Researcher: Which surface of the target, a (2Fe-2S)-binding protein from a Myxococcales bacterium, does this 70-residue minibinder cover?

The target sequence is MTDELNLTFLPDGEVVKVARGTKVLAAVLKAGRPIGYACRGLGVCVSCRVRIIGPTSTPSALERVQLATLDEPSAYRLACLCRLEGDASVRADYW

The starting binder is SNEEDFDVAEFVREVEDLANIVGSKKVKKMVKDFKKIVKKNGADSKKAKKEAKKFAPEFMKEARKAVKKS

Computed backbone of the complex, before any changes:
Amino acid sequence: MTDELNLTFLPDGEVVKVARGTKVLAAVLKAGRPIGYACRGLGVCVSCRVRIIGPTSTPSALERVQLATLDEPSAYRLACLCRLEGDASVRADYW
Amino acid sequence: SNEEDFDVAEFVREVEDLANIVGSKKVKKMVKDFKKIVKKNGADSKKAKKEAKKFAPEFMKEARKAVKKS
């Protein structure tokens, strides 16, 4: 109603409603989707990487350093460090 | 001021916060030593940015090791 956002999971189109500022990792886990978080969400690994389109928090220096280790840095965010700022769609490579 | 703007001061704050959460003496010492390098050169300097890029992979490796042991 007020600050709820729609997060759409691709490719199947499932929608989960979450509050503004919700961490993407939390939303993915709430939806029951498999996702890696080997560093327990501390943001020191890339196992929680997702492709996401929509308004999200600006990647911090720490997140950007880790994304730079990937073949396509601009295609990903780290779900444990990324917060939703508006309606978005999300996909992990293995969904 | 272009897209290559790496915020070293922000990075320092982030690794310091993680070191405190992780609680590893080795990780905390790594951050302490890195902070001295940043302070000596100035956080906005090219030297500090270069040192941060060198530091980051070693920090992440040690932080992951400490998380696994907990």

Modeller: It covers two neighbouring patches: a loop that includes Cys39, Arg40, Leu42 and Val44, and a helix running from Ala61 through Ala68, with Ser60 just before it. The binder meets them mainly with its first and third helices and its two tails. All structures and outcomes here come from computer prediction, not measurement.

Researcher: Take the starting design as the reference. The binder's Glu14, in the first helix, hydrogen-bonds to target Ser60 and the backbone of Ala61 and Leu62, and also rests against Leu62. What does Glu14Arg do?

Modeller: It is predicted to destabilize the complex severely, and the binder can no longer be placed reliably. Backbone NH groups at the start of a helix welcome an acceptor such as a carboxylate. Arginine is a positively charged donor, so it probably cannot serve them.

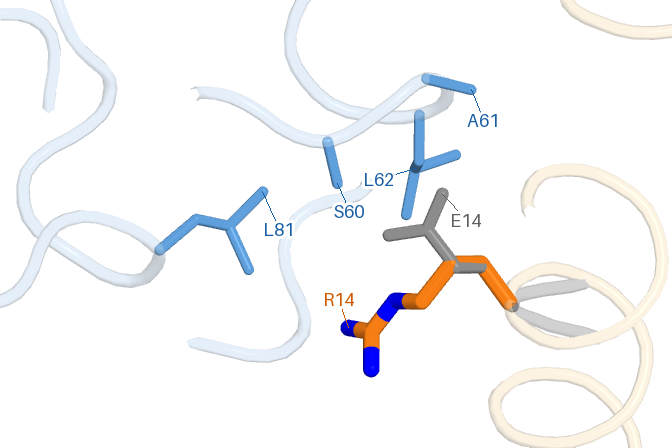
Glu14Arg laid onto the reference pose near target Ser60, Ala61 and Leu62, with the old side chain gray, the new one orange and target residues blue. Only one of the repeated predictions is pictured each time, with dashes for its possible hydrogen bonds; only those that persist from model to model count as bonds in the text.

Researcher: One turn earlier, the binder's Glu10 touches target Ser60 and hydrogen-bonds to the Ala61 backbone. And Glu10Arg?

Modeller: That candidate ranks worse, with an uncertain pose. It likely removes another acceptor from the same spot and brings positive charge near target Arg64.

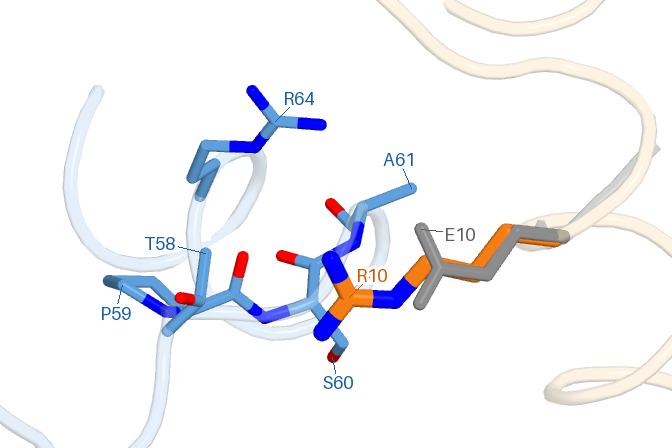
Glu10Arg overlaid on the reference pose, near target Ser60, Ala61 and Arg64.

Researcher: In the binder's third helix, Met60 lies against target Val44, Leu62 and Gln66. How does Met60His fare?

Modeller: It brings a large predicted loss, and no dependable arrangement emerges. Flexible, nonpolar methionine can bridge the target's loop and helix, which a rigid, polar ring presumably does poorly.

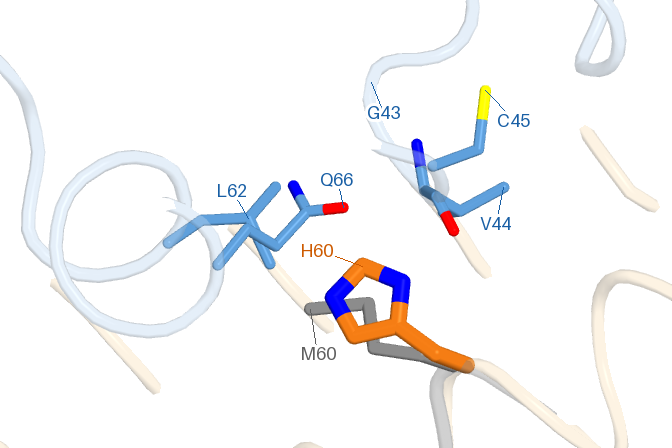
Met60His overlaid on the reference pose, near target Val44, Leu62 and Gln66.

Researcher: Phe6, in the binder's N-terminal tail, covers target Ala61 and Val65. What about Phe6Asn?

Modeller: Predicted binding is weaker, and the binder's position is unresolved. Those target side chains are nonpolar, so a small amide is probably a poor cover for them.

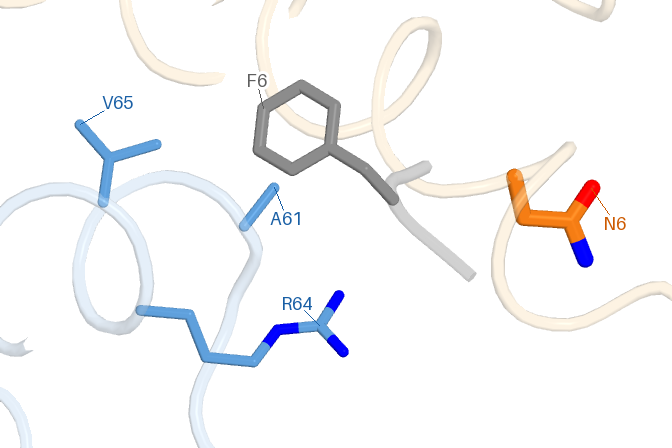
Phe6Asn overlaid on the reference pose, near target Ala61, Arg64 and Val65.

Researcher: Back to the binder's Glu14 and its bonds to target Ser60, Ala61 and Leu62. What comes of Glu14Thr?

Modeller: The candidate is predicted to bind worse, again without a trustworthy pose. Threonine can hydrogen-bond, but it is uncharged and may be too short to reach.

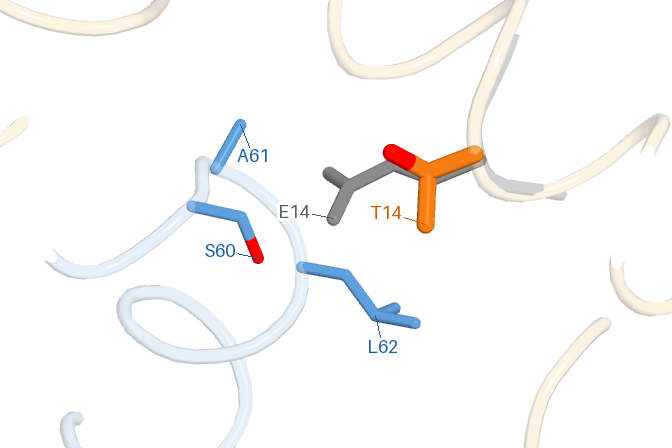
Glu14Thr near target Ser60, Ala61 and Leu62.

Researcher: And Phe6Ala, replacing the binder's ring over target Ala61 and Val65?

Modeller: It ranks worse, and the docking is uncertain. Alanine is nonpolar, but one methyl group likely covers too little of the patch.

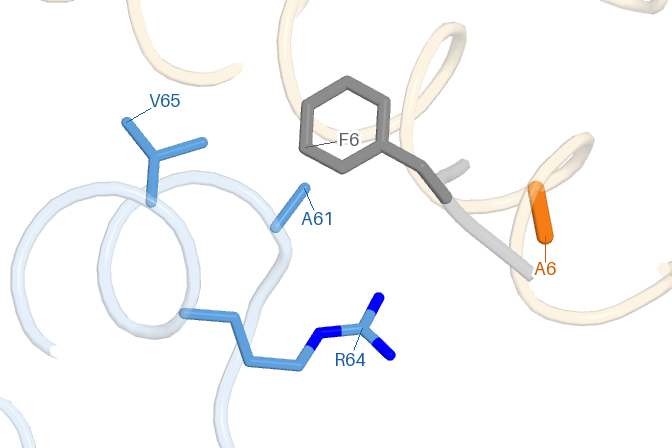
Phe6Ala overlaid on the reference pose, near target Ala61, Arg64 and Val65.

Researcher: What does Phe6Leu do at that same contact with target Ala61 and Val65?

Modeller: It is predicted to stabilize the complex and becomes the reference. Leu6 keeps both contacts, while the binder's Phe11 now reaches target Val65 and its Leu18 reaches target Leu62. Leucine seems big enough to cover the patch, yet compact enough to let its neighbours settle closer.

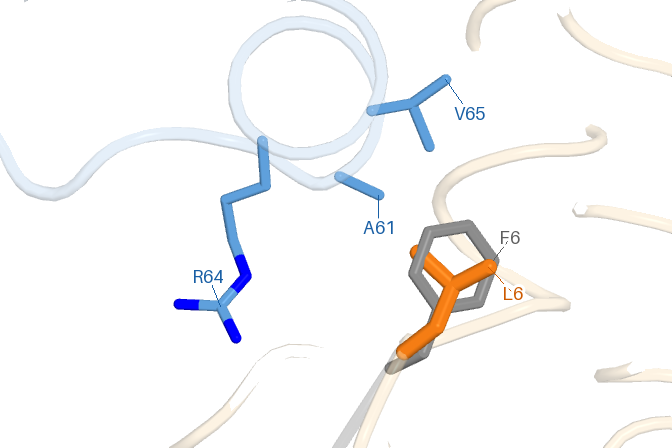
Phe6Leu near target Ala61, Arg64 and Val65.

Researcher: With Leu6 in place, the binder's Glu14 still bonds to target Ser60, Ala61 and Leu62. How does Glu14Gln compare?

Modeller: It gives a predicted loss and no reliable placement. Glutamine has the same reach as glutamate, which suggests that the charged group itself matters.

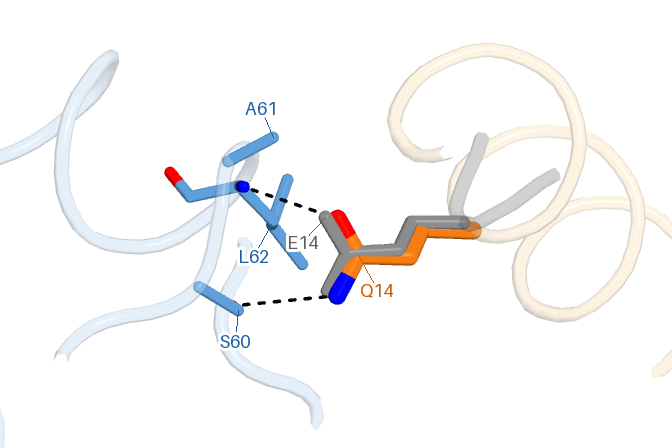
Glu14Gln near target Ser60, Ala61 and Leu62.

Researcher: Lys53, in the binder's third helix, has no consistent contact with the target. What happens with Lys53Glu?

Modeller: Predicted binding is weaker. Glu53 makes no lasting contact either, but the interface shifts. The binder's Met60 picks up target Val65, while its Leu6 loses target Ala61, and its Phe11 and Leu18 lose target Leu62. The contacts don't show how a distant charge reversal causes this.

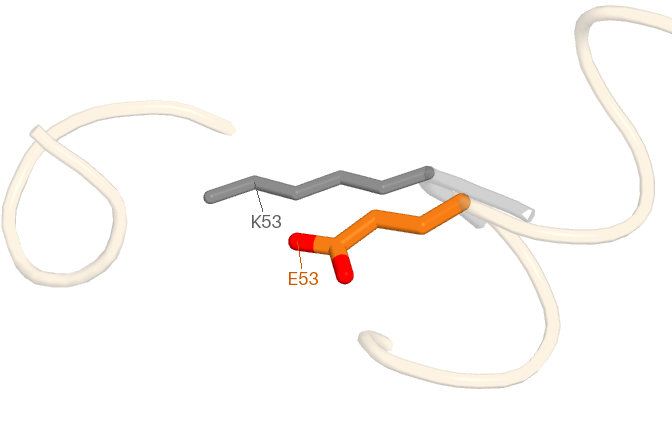
Lys53Glu, with no target residue close enough to draw.

Researcher: The binder's C-terminal Ser70 only grazes target Arg40 in the reference. What about Ser70Trp?

Modeller: That is a predicted gain, and the substitution is carried forward. Trp70 lies against target Arg40 and Leu42. Its broad ring probably suits both, since it can stack with arginine and bury nonpolar leucine surface.

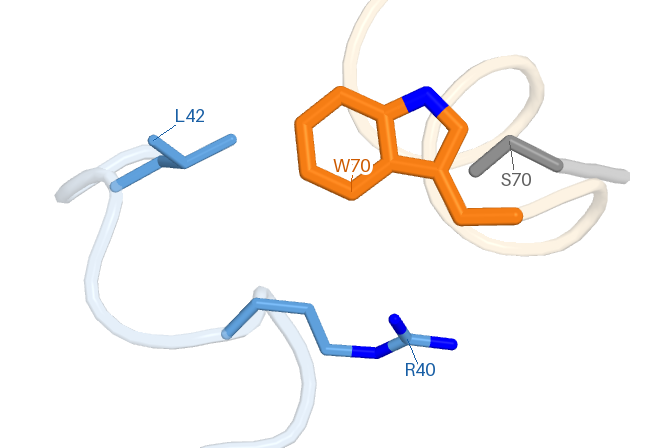
Ser70Trp near target Arg40 and Leu42.

Researcher: The reference now has Leu6 and Trp70, and its Glu14 has the same bonds to target Ser60, Ala61 and Leu62. What does Glu14Gln do in this setting?

Modeller: It ranks worse here too, although this time the pose is clear. Gln14 keeps the bonds to target Ser60 and the Leu62 backbone and still leans on Leu62, but the bond to the Ala61 backbone is gone. That fits an amide offering one acceptor oxygen where a carboxylate offers two.

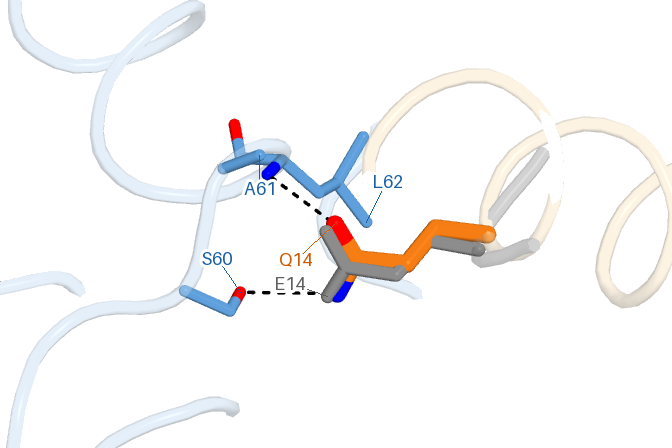
Glu14Gln near target Ser60, Ala61 and Leu62.

Researcher: Phe11, in the binder's first helix, sits on target Ala61, Leu62 and Val65. And Phe11Ser?

Modeller: The candidate is predicted to bind far worse, with no settled position on the target. A small polar residue likely leaves a hole in the middle of the nonpolar interface.

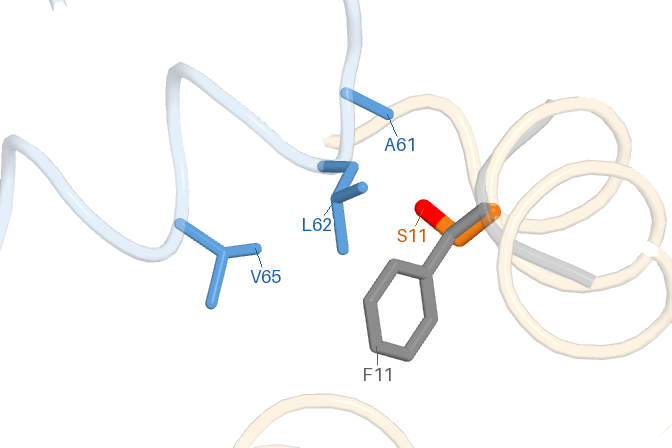
Phe11Ser overlaid on the reference pose, near target Ala61, Leu62 and Val65.

Researcher: Glu3, in the binder's N-terminal tail, makes no regular contact with the target. How does Glu3Leu fare?

Modeller: Predicted binding is stronger, so this becomes the reference. Leu3 nestles against target Arg64, Val65 and Ala68. It appears to extend the nonpolar contact along the target helix, over surface that glutamate left unused.

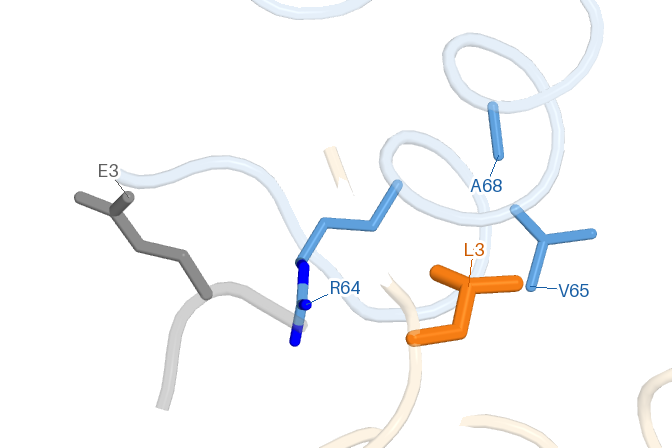
Glu3Leu near target Arg64, Val65 and Ala68, with the old binder laid onto the new pose.

Researcher: Phe59, in the binder's third helix, just brushes target Val44. What comes of Phe59Tyr?

Modeller: It is predicted to destabilize the complex. Tyr59 has no persistent target contact. The added hydroxyl may sit badly in nonpolar surroundings, though losing so faint a contact explains little by itself.

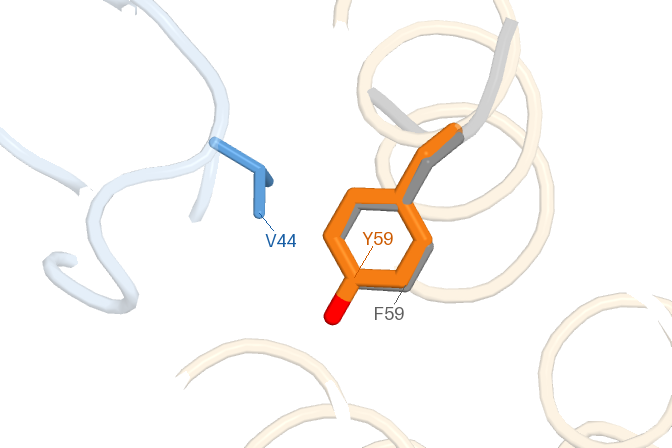
Phe59Tyr near target Val44.

Researcher: Leu18, in the binder's first helix, touches target Leu42 and Leu62. What about Leu18Ile?

Modeller: It ranks about the same, and the reference keeps leucine. Ile18 retains target Leu62 and trades Leu42 for Val44, while the binder's Ile21 takes up target Leu42. The contacts seem to be redistributed with little net effect.

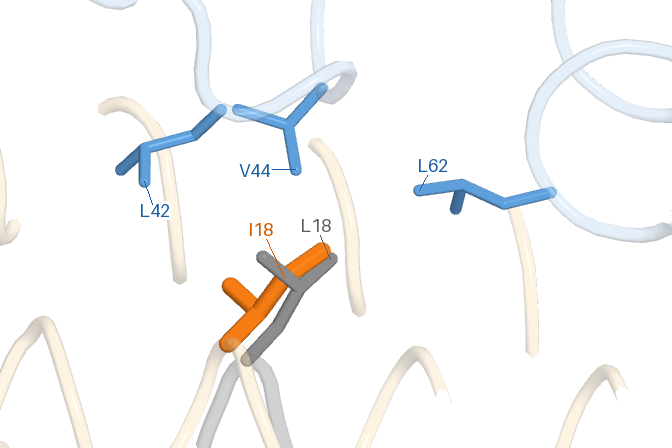
Leu18Ile near target Leu42, Val44 and Leu62.

Researcher: Val27, in the binder's second helix, has no sustained contact with the target. And Val27Leu?

Modeller: The candidate ranks better and is kept. Leu27 also stays off the interface, so contacts don't account for the gain. Leucine favors helices more than valine does and might steady the binder's fold, but that is conjecture.

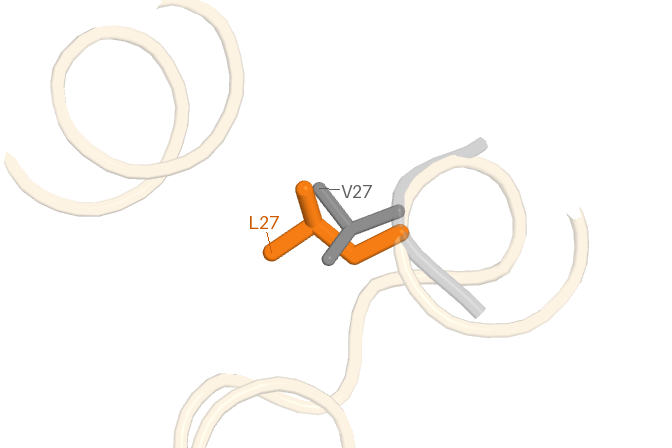
Val27Leu, with no target residue close enough to draw.

Researcher: Which design is best overall?

Modeller: The one with Glu3Leu + Phe6Leu + Val27Leu + Ser70Trp. It is predicted to bind far better than the starting design, and its interface is modelled with confidence.

Its sequence is SNLEDLDVAEFVREVEDLANIVGSKKLKKMVKDFKKIVKKNGADSKKAKKEAKKFAPEFMKEARKAVKKW

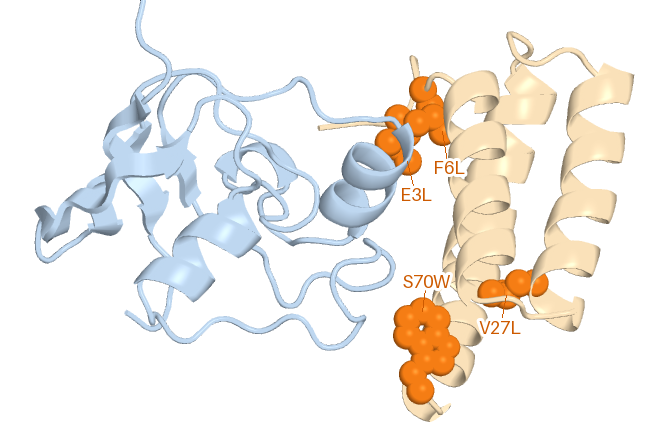
The whole final complex, with the target pale blue, the binder pale orange and the side chains that differ from the start as orange spheres.

Researcher: So what does this target want from a binder?

Modeller: The predictions favor acidic side chains at binder positions 10 and 14, hydrogen-bonding to the backbone where the target helix begins. Beside them they favor continuous nonpolar cover. The binder's Leu3, Leu6 and Phe11 follow that helix, its Met60 bridges target Val44 and Leu62, and either leucine or isoleucine serves at position 18.

On the target's loop, they favor a large aromatic at binder position 70, against Arg40 and Leu42. The binder's Ala63, Arg64 and Val67 also touch this loop, and its Asp5 forms a salt bridge with target Arg64, but none of these four was varied.

They argue against arginine at binder position 10 or 14, and against even a close neutral substitute at 14. They also disfavor small or polar residues at 6 and 11, histidine at 60 and tyrosine at 59. Positions off the interface need care too, since the predictions prefer lysine to glutamate at 53 and leucine to valine at 27.